The target was a NUDIX hydrolase from Actinomycetota, or possibly one domain of it, with the sequence: MGRSSDRVRGGPVSEPLPSGRDVEPLPSGPAADPRAPYARVAVVGLIARADHRGGRPAWLLLHRVDLGDCWDPPGGRAEEGEDLVSAVAREVREETGLEVRVVGPCYALLTVHKGERLLAVSMACRLLSDPDAVRLEPEGAIGWRWASEEEWEELAAVGRSSWSARDVRRVAAMVAALWEVDDD

The starting design was a minibinder of 65 residues: MSEERRREAAEYLRETYEEILEQARDPEDRELFRIYLRLMYRITEDPFLKELARELLREYFGEEV

In silico complex, binder last:
Amino acid sequence: MGRSSDRVRGGPVSEPLPSGRDVEPLPSGPAADPRAPYARVAVVGLIARADHRGGRPAWLLLHRVDLGDCWDPPGGRAEEGEDLVSAVAREVREETGLEVRVVGPCYALLTVHKGERLLAVSMACRLLSDPDAVRLEPEGAIGWRWASEEEWEELAAVGRSSWSARDVRRVAAMVAALWEVDDD
Amino acid sequence: MSEERRREAAEYLRETYEEILEQARDPEDRELFRIYLRLMYRITEDPFLKELARELLREYFGEEV
């Protein structure tokens, strides 16, 4: 494993992206084109716990040094052929040991990650396991925290999260709305 | 109440997604977002998000779902 010198600083790294591929939708007829596009999709699991006093939720953020010392929700690249709901549950389990139920997509953005342009799809999740039982994978994130929305916005504002403070506010509101639908 | 909050959240998301689609220069990025909108339409149980996906697919891609 070589020494990393390609840290992201306060935002996506500007590098050339692979060119020229159409991302193919699911086929609806005869066998699909064998040139099916790369899986250029990452999934993000938005997981929260109720705070102690029943106030606003606290979000799970992982401390990632390979992205320029940022605090971001768990997530990773979808595997070829993997449905995105399964992908986010898998990534959460792999990175944190936590089990979640995916409620549904709530946010997306086009971004650059390690020099590759990709679509990051965020899924609202319900935590199914003990929130204190986080167990980080070896060679992964170096820490975790349950952060209030305000804490996450502050990290974003100073470049210590790959999210903007605006996006944090919007995604927090959307997840809360989806949890209300899910509770009905 | 809950319906109003969901509608407001979908409107905030619309603003964000319209900005992304207006600023996306690379056809591959636009096509990835189109695929995401189809996914959102298919799997979300939130009627406001389902309608948002339908509207954006129509407005930006000429696609009816």

All structures and binding effects described here were computed, and none was measured.

The site combined a largely nonpolar patch of the target's strands (P105, Y107, A108, L110, L119 and V121) with a neighbouring helix bearing R170, M174, L178 and V181. The binder's first helix lay against that helix and target Y107, while its second crossed the strands and reached target L84. Salt bridges lined the edges. Each round altered the parent sequence, meaning the best design up to that point. Below, target residues are identified as such, and all others belong to the binder.

## Round 1: T16F, D26Q and L49E

Predicted binding after T16F, D26Q and L49E was far worse than that of the parent sequence, and the variant could not be placed reliably. T16 had rested on target Y107 and hydrogen-bonded to target R170, D26 had paired with target R117, and L49 had touched target M174 and L178. Added bulk, a lost salt bridge or a charge against nonpolar surface could each have been responsible.

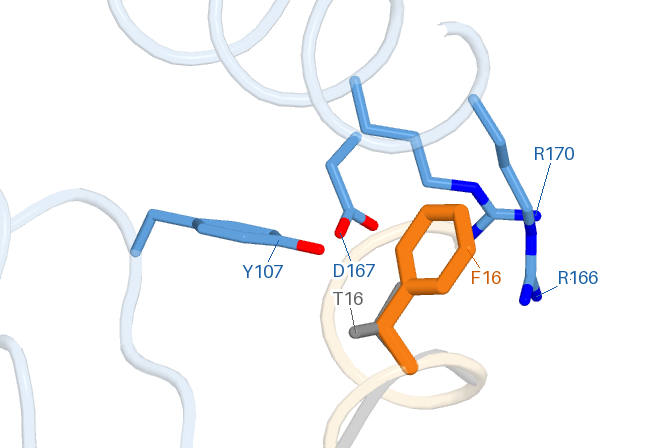
T16F is overlaid on the parent's pose near target Y107, R166, D167 and R170, with the old side chain gray, the new one orange and target residues blue. Only one of the repeated predictions is pictured each time, with dashes for its possible hydrogen bonds; the text follows the consensus of the predictions, so the two can differ.

## Round 2: L13K, E19D and L49A

The binder received L13K, E19D and L49A, and a severe impairment of binding was predicted. No dependable complex emerged. The replacements put a charge where L13 had met target Y107 and M174, shortened the acid that paired with target R166, and removed most of the L49 side chain. Their effects could not be separated.

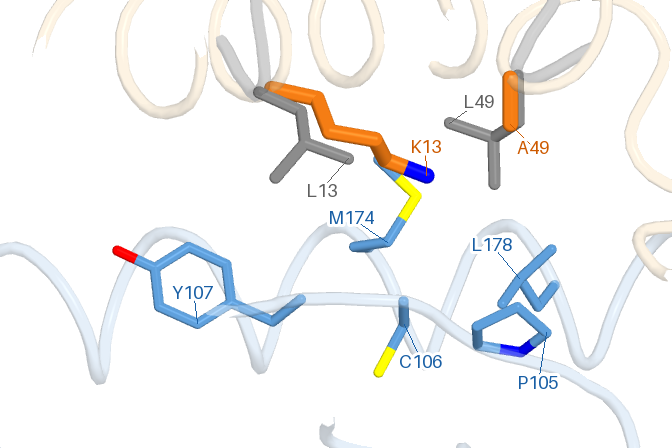
L13K and L49A are overlaid on the parent's pose beside target P105, C106, Y107, M174 and L178.

## Round 3: E15S

With E15S, modelled binding moved downward, and the binder's position became uncertain. E15 had formed a salt bridge with target R170. Serine is short, uncharged and less favourable in a helix, so the loss may have reflected either the missing ion pair or a less stable first helix.

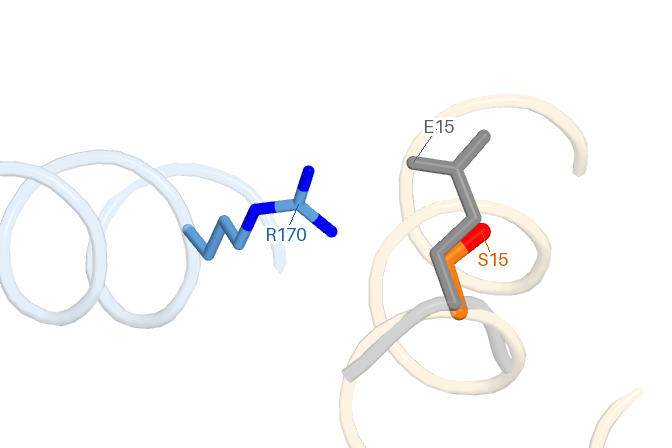
E15S is overlaid on the parent's pose next to target R170.

## Round 4: L39F

According to the model, L39F probably enhanced recognition of the target, and by a large margin. In the second helix, leucine had reached only target L84, whereas phenylalanine also contacted target V85, P105 and M123. The broad ring appeared to fill a hydrophobic recess that leucine had left partly empty. The binder settled differently, with D29 closer against target R117 and I35 away from target V23. This variant became the parent sequence.

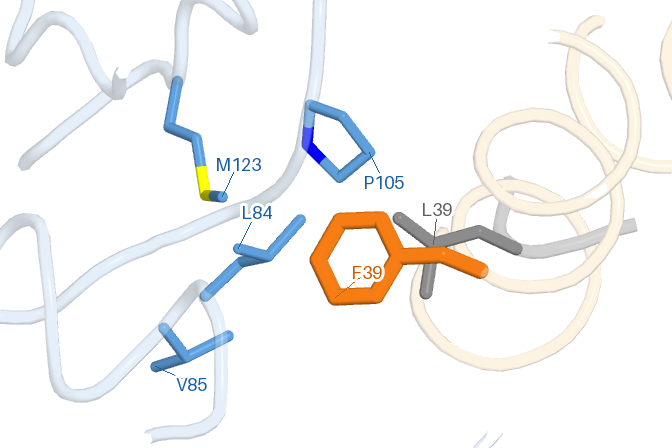
L39F is shown with target L84, V85, P105 and M123.

## Round 5: I35F

I35F seemed to enhance predicted affinity. One helical turn from F39, isoleucine had touched target Y38. Phenylalanine kept that contact and extended to target L84, while I43 gained target V85. The adjacent rings probably formed a more continuous nonpolar face, and the replacement was carried forward.

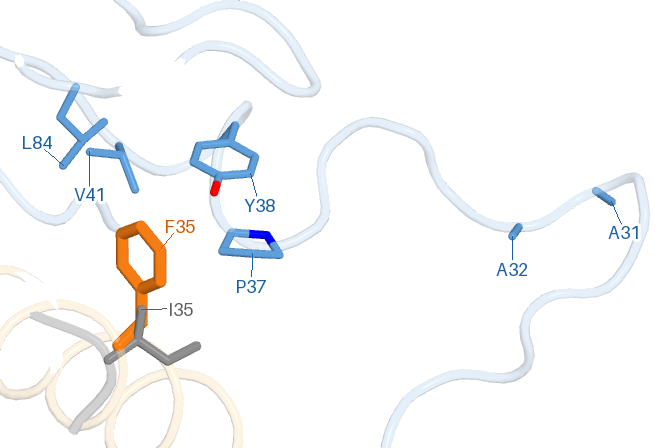
I35F is shown among target P37, Y38, V41 and L84.

## Round 6: T16A, A24V and D46I

Together, T16A, A24V and D46I amounted to a large loss for computed binding. I46 spread beyond the aspartate's contact with target V181 to target V103, L178 and D182, but A16 and V24 offered little or no contact. As the binder moved, L13 left target Y107, I20 left target L110, and Y17 lost its hydrogen bond to the backbone of target A108. New contacts along the target helix apparently could not compensate for this weaker hold on the strands.

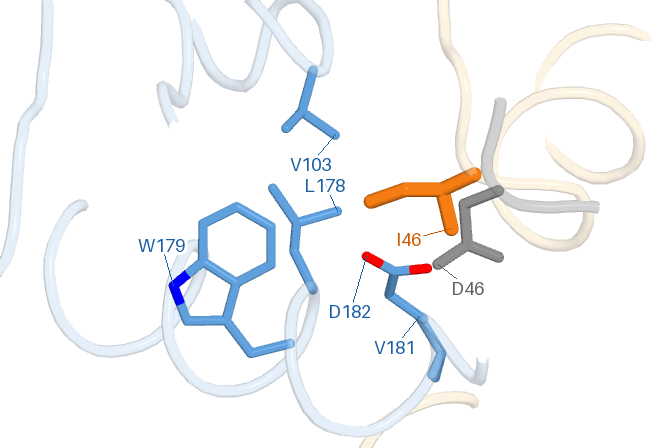
D46I is shown with target V103, L178, V181 and D182, with the old binder laid onto the new pose.

## Round 7: L13Q

Binding after L13Q was predicted to be worse than that of the parent sequence. Glutamine stayed against target M174 and made a hydrogen bond to the backbone of target C106, but gave up leucine's contact with target Y107. The new bond probably did not repay the cost of burying a polar amide and losing that packing.

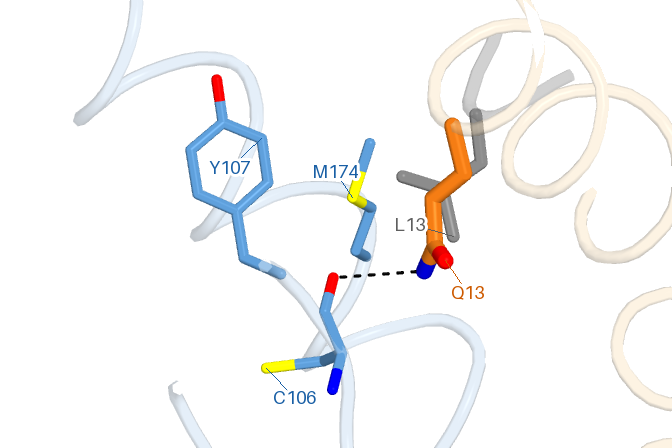
L13Q is shown with target C106, Y107 and M174.

## Round 8: D46I

D46I was next made alone, and impaired binding was again predicted, though less severely than in round 6. Isoleucine added target L178 to the existing contact with target V181, and F48 reached target M174 as the binder shifted. These gains did not explain the result. Aspartate may have helped to shape the loop before the third helix.

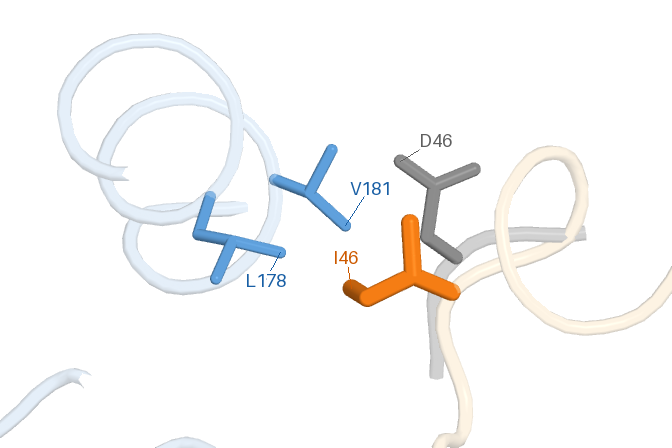
D46I is shown with target L178 and V181.

## Round 9: P27D, F35Y and Y36K

After P27D, F35Y and Y36K, modelled binding moved sharply downward, and no trustworthy arrangement was found. P27 had made no lasting contact, F35 had touched target Y38 and L84, and Y36 had covered target A108, L119 and V121. A lysine on that nonpolar patch was a plausible cause, although the added hydroxyl at position 35 and the lost proline could also have contributed.

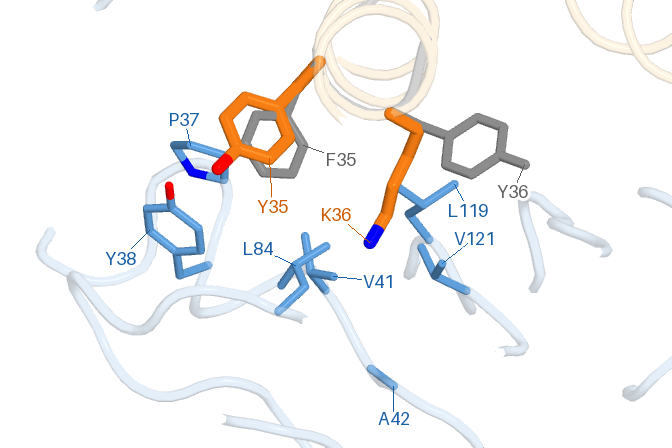
F35Y and Y36K are overlaid on the parent's pose near target Y38, L84, L119 and V121.

## Round 10: F39M

By the model's estimate, F39M probably impaired recognition of the target. Methionine retained target P105 and M123 but lost target L84 and V85. Y36 also parted from target L119, and I43 from target V85. Like leucine, methionine covered only part of the recess, suggesting that the ring's shape mattered beyond hydrophobicity alone.

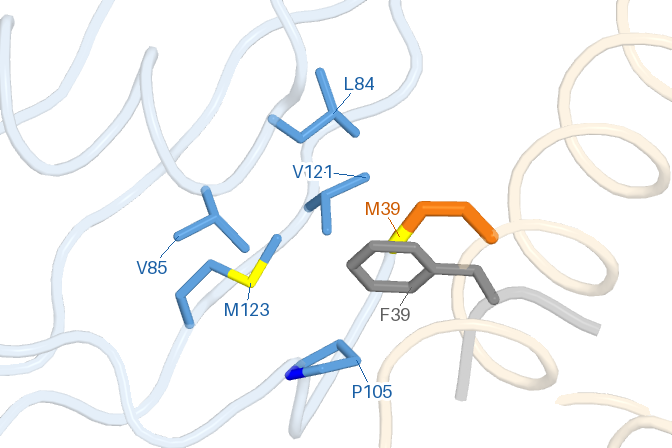
F39M is shown with target L84, V85, P105, V121 and M123.

## Round 11: L32I

L32I seemed to leave predicted affinity intact. With some repositioning of the binder, isoleucine preserved the contacts with target R40 and L119 and exchanged target P37 for V41. Either aliphatic shape appeared adequate, and the parent sequence kept leucine.

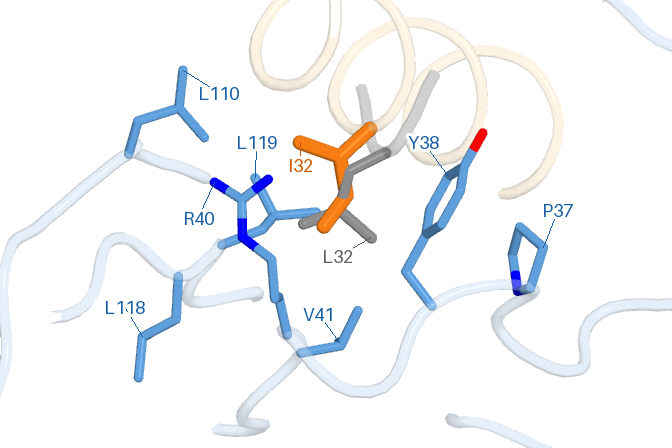
L32I is shown with target P37, R40, V41 and L119.

## Round 12: Y12R, L13F and E28A

The combination of Y12R, L13F and E28A was a heavy loss for computed binding. Y12 had leaned on and hydrogen-bonded to target R170, whereas R12, perhaps repelled by the like charge, only grazed target M174. F13 kept target M174 but traded target Y107 for C106, and A28 could not maintain the salt bridge to target R40. The binder shifted, and D46 left target V181. No single replacement could be blamed.

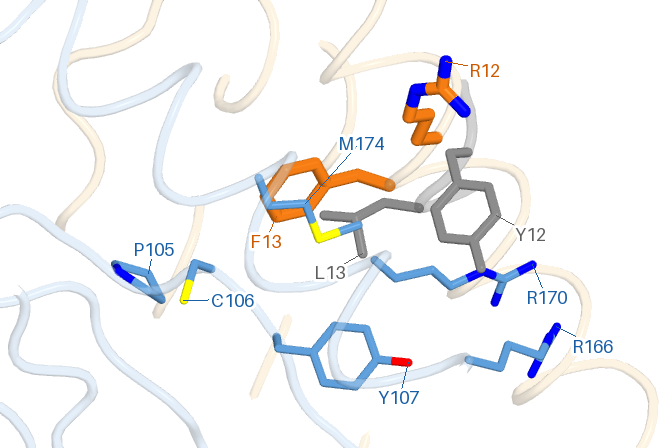
L13F and Y12R are shown with target C106, Y107, R170 and M174.

## Round 13: Y17K, A24V and F33Y

Predicted binding after Y17K, A24V and F33Y fell below that of the parent sequence. Neither K17 nor V24 held the target, and Y17's bond to the backbone of target A108 was gone. In the altered pose, Y33 and Y36 hydrogen-bonded to the backbone of target L110 and Y107, respectively, but I20, F35 and Y36 each lost nonpolar contact. The new bonds apparently did not offset these losses.

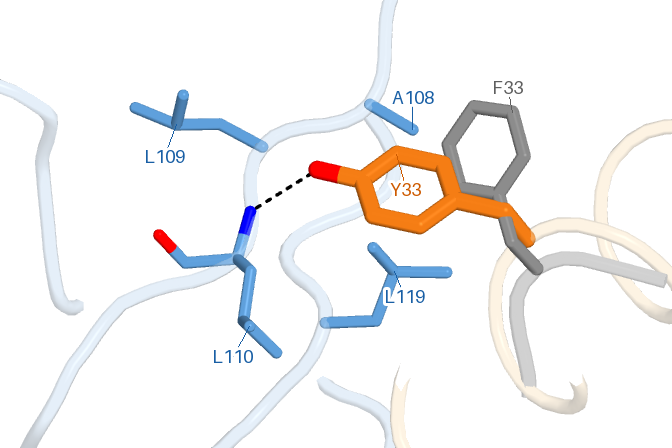
F33Y is shown with target A108, L109, L110 and L119.

## Round 14: Y17W

The binder was changed by Y17W, and the expected consequence was a large impairment of binding. Tryptophan lay against target Y107 but lost both the packing and the backbone hydrogen bond at target A108. The binder moved, separating I43 from target V85 and D46 from target V181. Tyrosine's size and hydroxyl therefore seemed to set the binder's position on the strands.

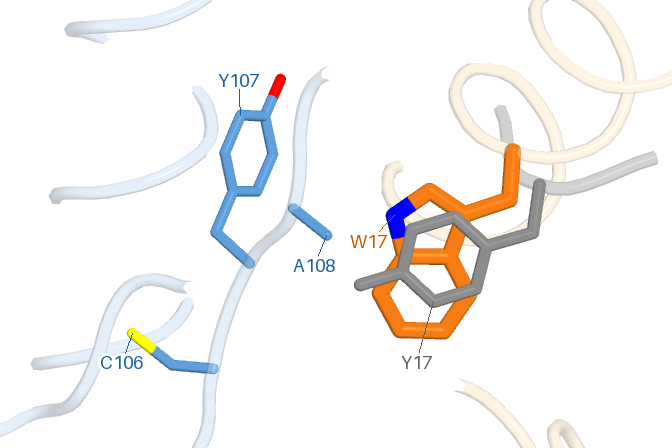
Y17W is shown with target C106, Y107 and A108.

## Round 15: Y12I, E22D and E45P

With Y12I, E22D and E45P, modelled binding moved upward, and all were carried forward. The loop residue E45 had sat unfavourably near the like-charged target D182, whereas proline nestled against target V103, L178 and V181. I12 gave up the hydrogen bond to target R170 but touched both it and target M174. Position 22 remained off the interface. Exchanging repulsion for packing at position 45 was a plausible explanation, though it was not isolated.

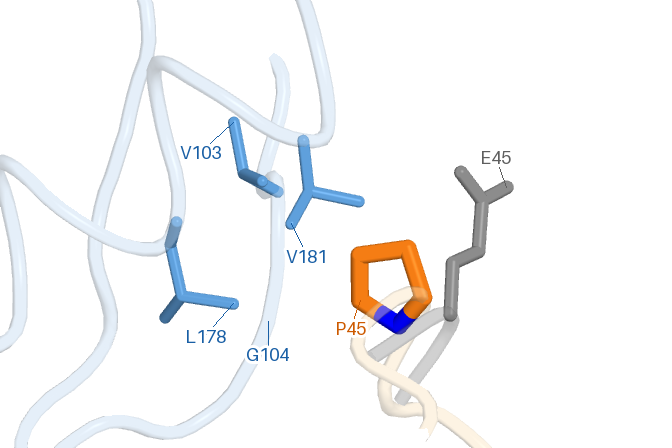
E45P is shown with target V103, G104, L178 and V181.

## Round 16: L13N, F35I and P45K

In the model, L13N, F35I and P45K probably impaired recognition of the target severely. Like glutamine earlier, N13 bonded to the backbone of target C106 and lost target Y107. I35 no longer reached target L84, and K45 merely brushed target V181. The displaced binder gained a salt bridge from R6 to target E180, which apparently could not replace so much nonpolar contact.

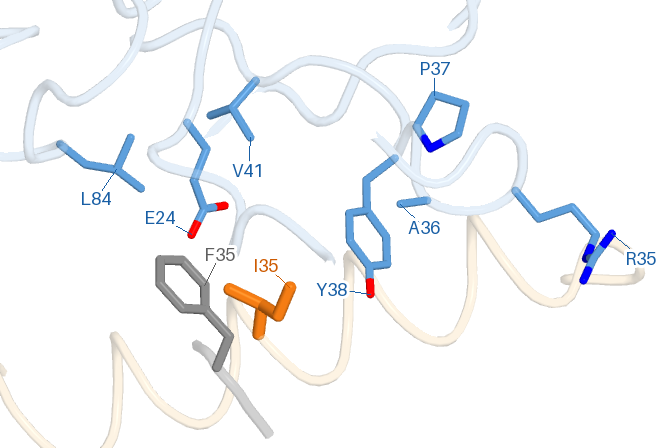
F35I is shown with target P37, Y38, V41 and L84.

## Round 17: I12T

I12T seemed to leave computed affinity unchanged and was not retained. Threonine lost target M174 and only skimmed target R170. L49 picked up target M174, while R5 loosened against target E180. This tolerance suggested that isoleucine's packing had contributed little to the gain in round 15.

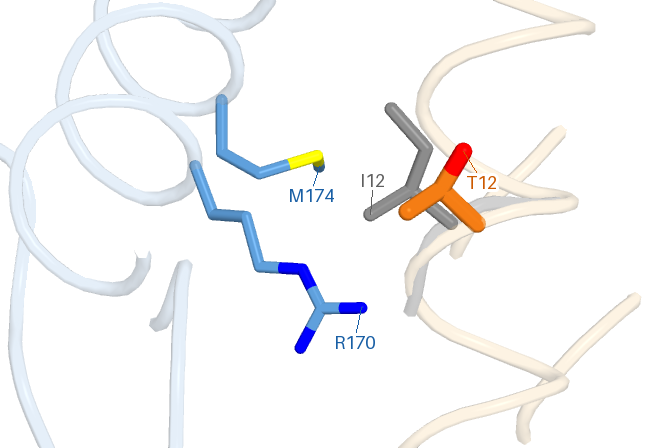
I12T is shown with target R170 and M174.

## Round 18: M1V

M1V made no appreciable difference to predicted binding, and the parent sequence was kept. Neither residue engaged the target persistently, as might be expected at a free terminus. The binder shifted and D26 formed a salt bridge with target R117, without net benefit.

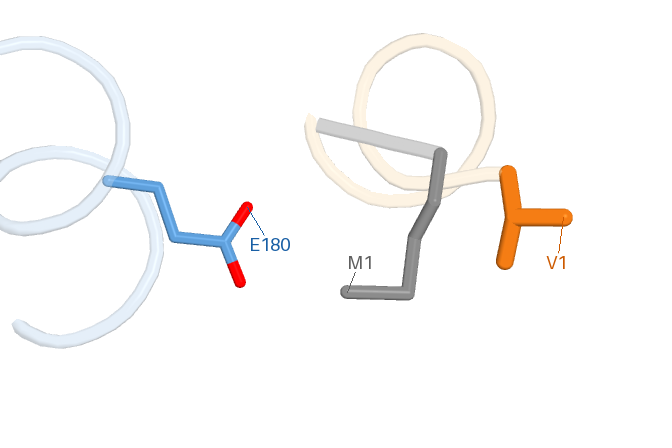
M1V is shown with target E180.

## The final design and the target's preferences

The best design came from round 15 and carried Y12I, E22D, I35F, L39F and E45P. It had a confidently modelled interface and was predicted to bind far better than the starting design. Its sequence was: MSEERRREAAEILRETYEEILDQARDPEDRELFRFYLRFMYRITPDPFLKELARELLREYFGEEV

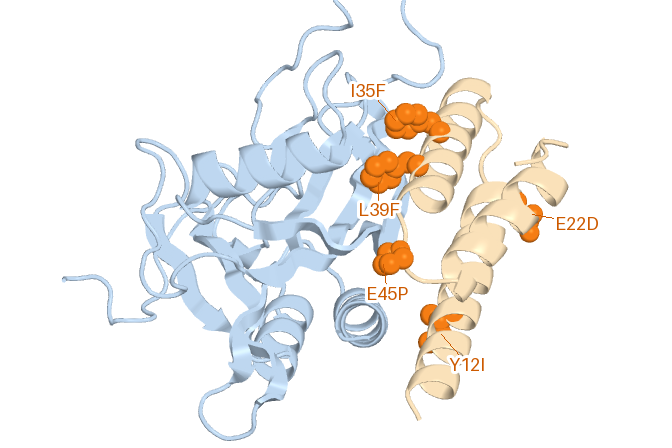
The final complex is shown with the target pale blue, the binder pale orange and the side chains that differ from the start as orange spheres.

The predictions favoured a nonpolar face on the second helix, with phenylalanine at position 39 against target L84, V85, P105 and M123, and another at position 35 beside target L84. Y36 covered the adjoining strands, although it was never varied alone. On the first helix, the preferred residues were leucine at position 13, between target Y107 and M174, and tyrosine at position 17, bonded to the backbone of target A108. In the loop, proline at position 45 appeared to suit target V103, L178 and V181, while aspartate was preferred to isoleucine at position 46. At the rim, glutamate was favoured over serine at position 15 in the starting design, and R5, E28 and D29 paired with target E180, R40 and R117, respectively, in the final one.

Positions 1, 12 and 32 tolerated valine, threonine and isoleucine, respectively. The predictions argued against polar residues at position 13, tryptophan at position 17, aliphatic or methionine side chains at position 39 and, less directly, charges on the nonpolar patches. Extra contacts did not help when they came at the expense of the hold on target Y107 and A108.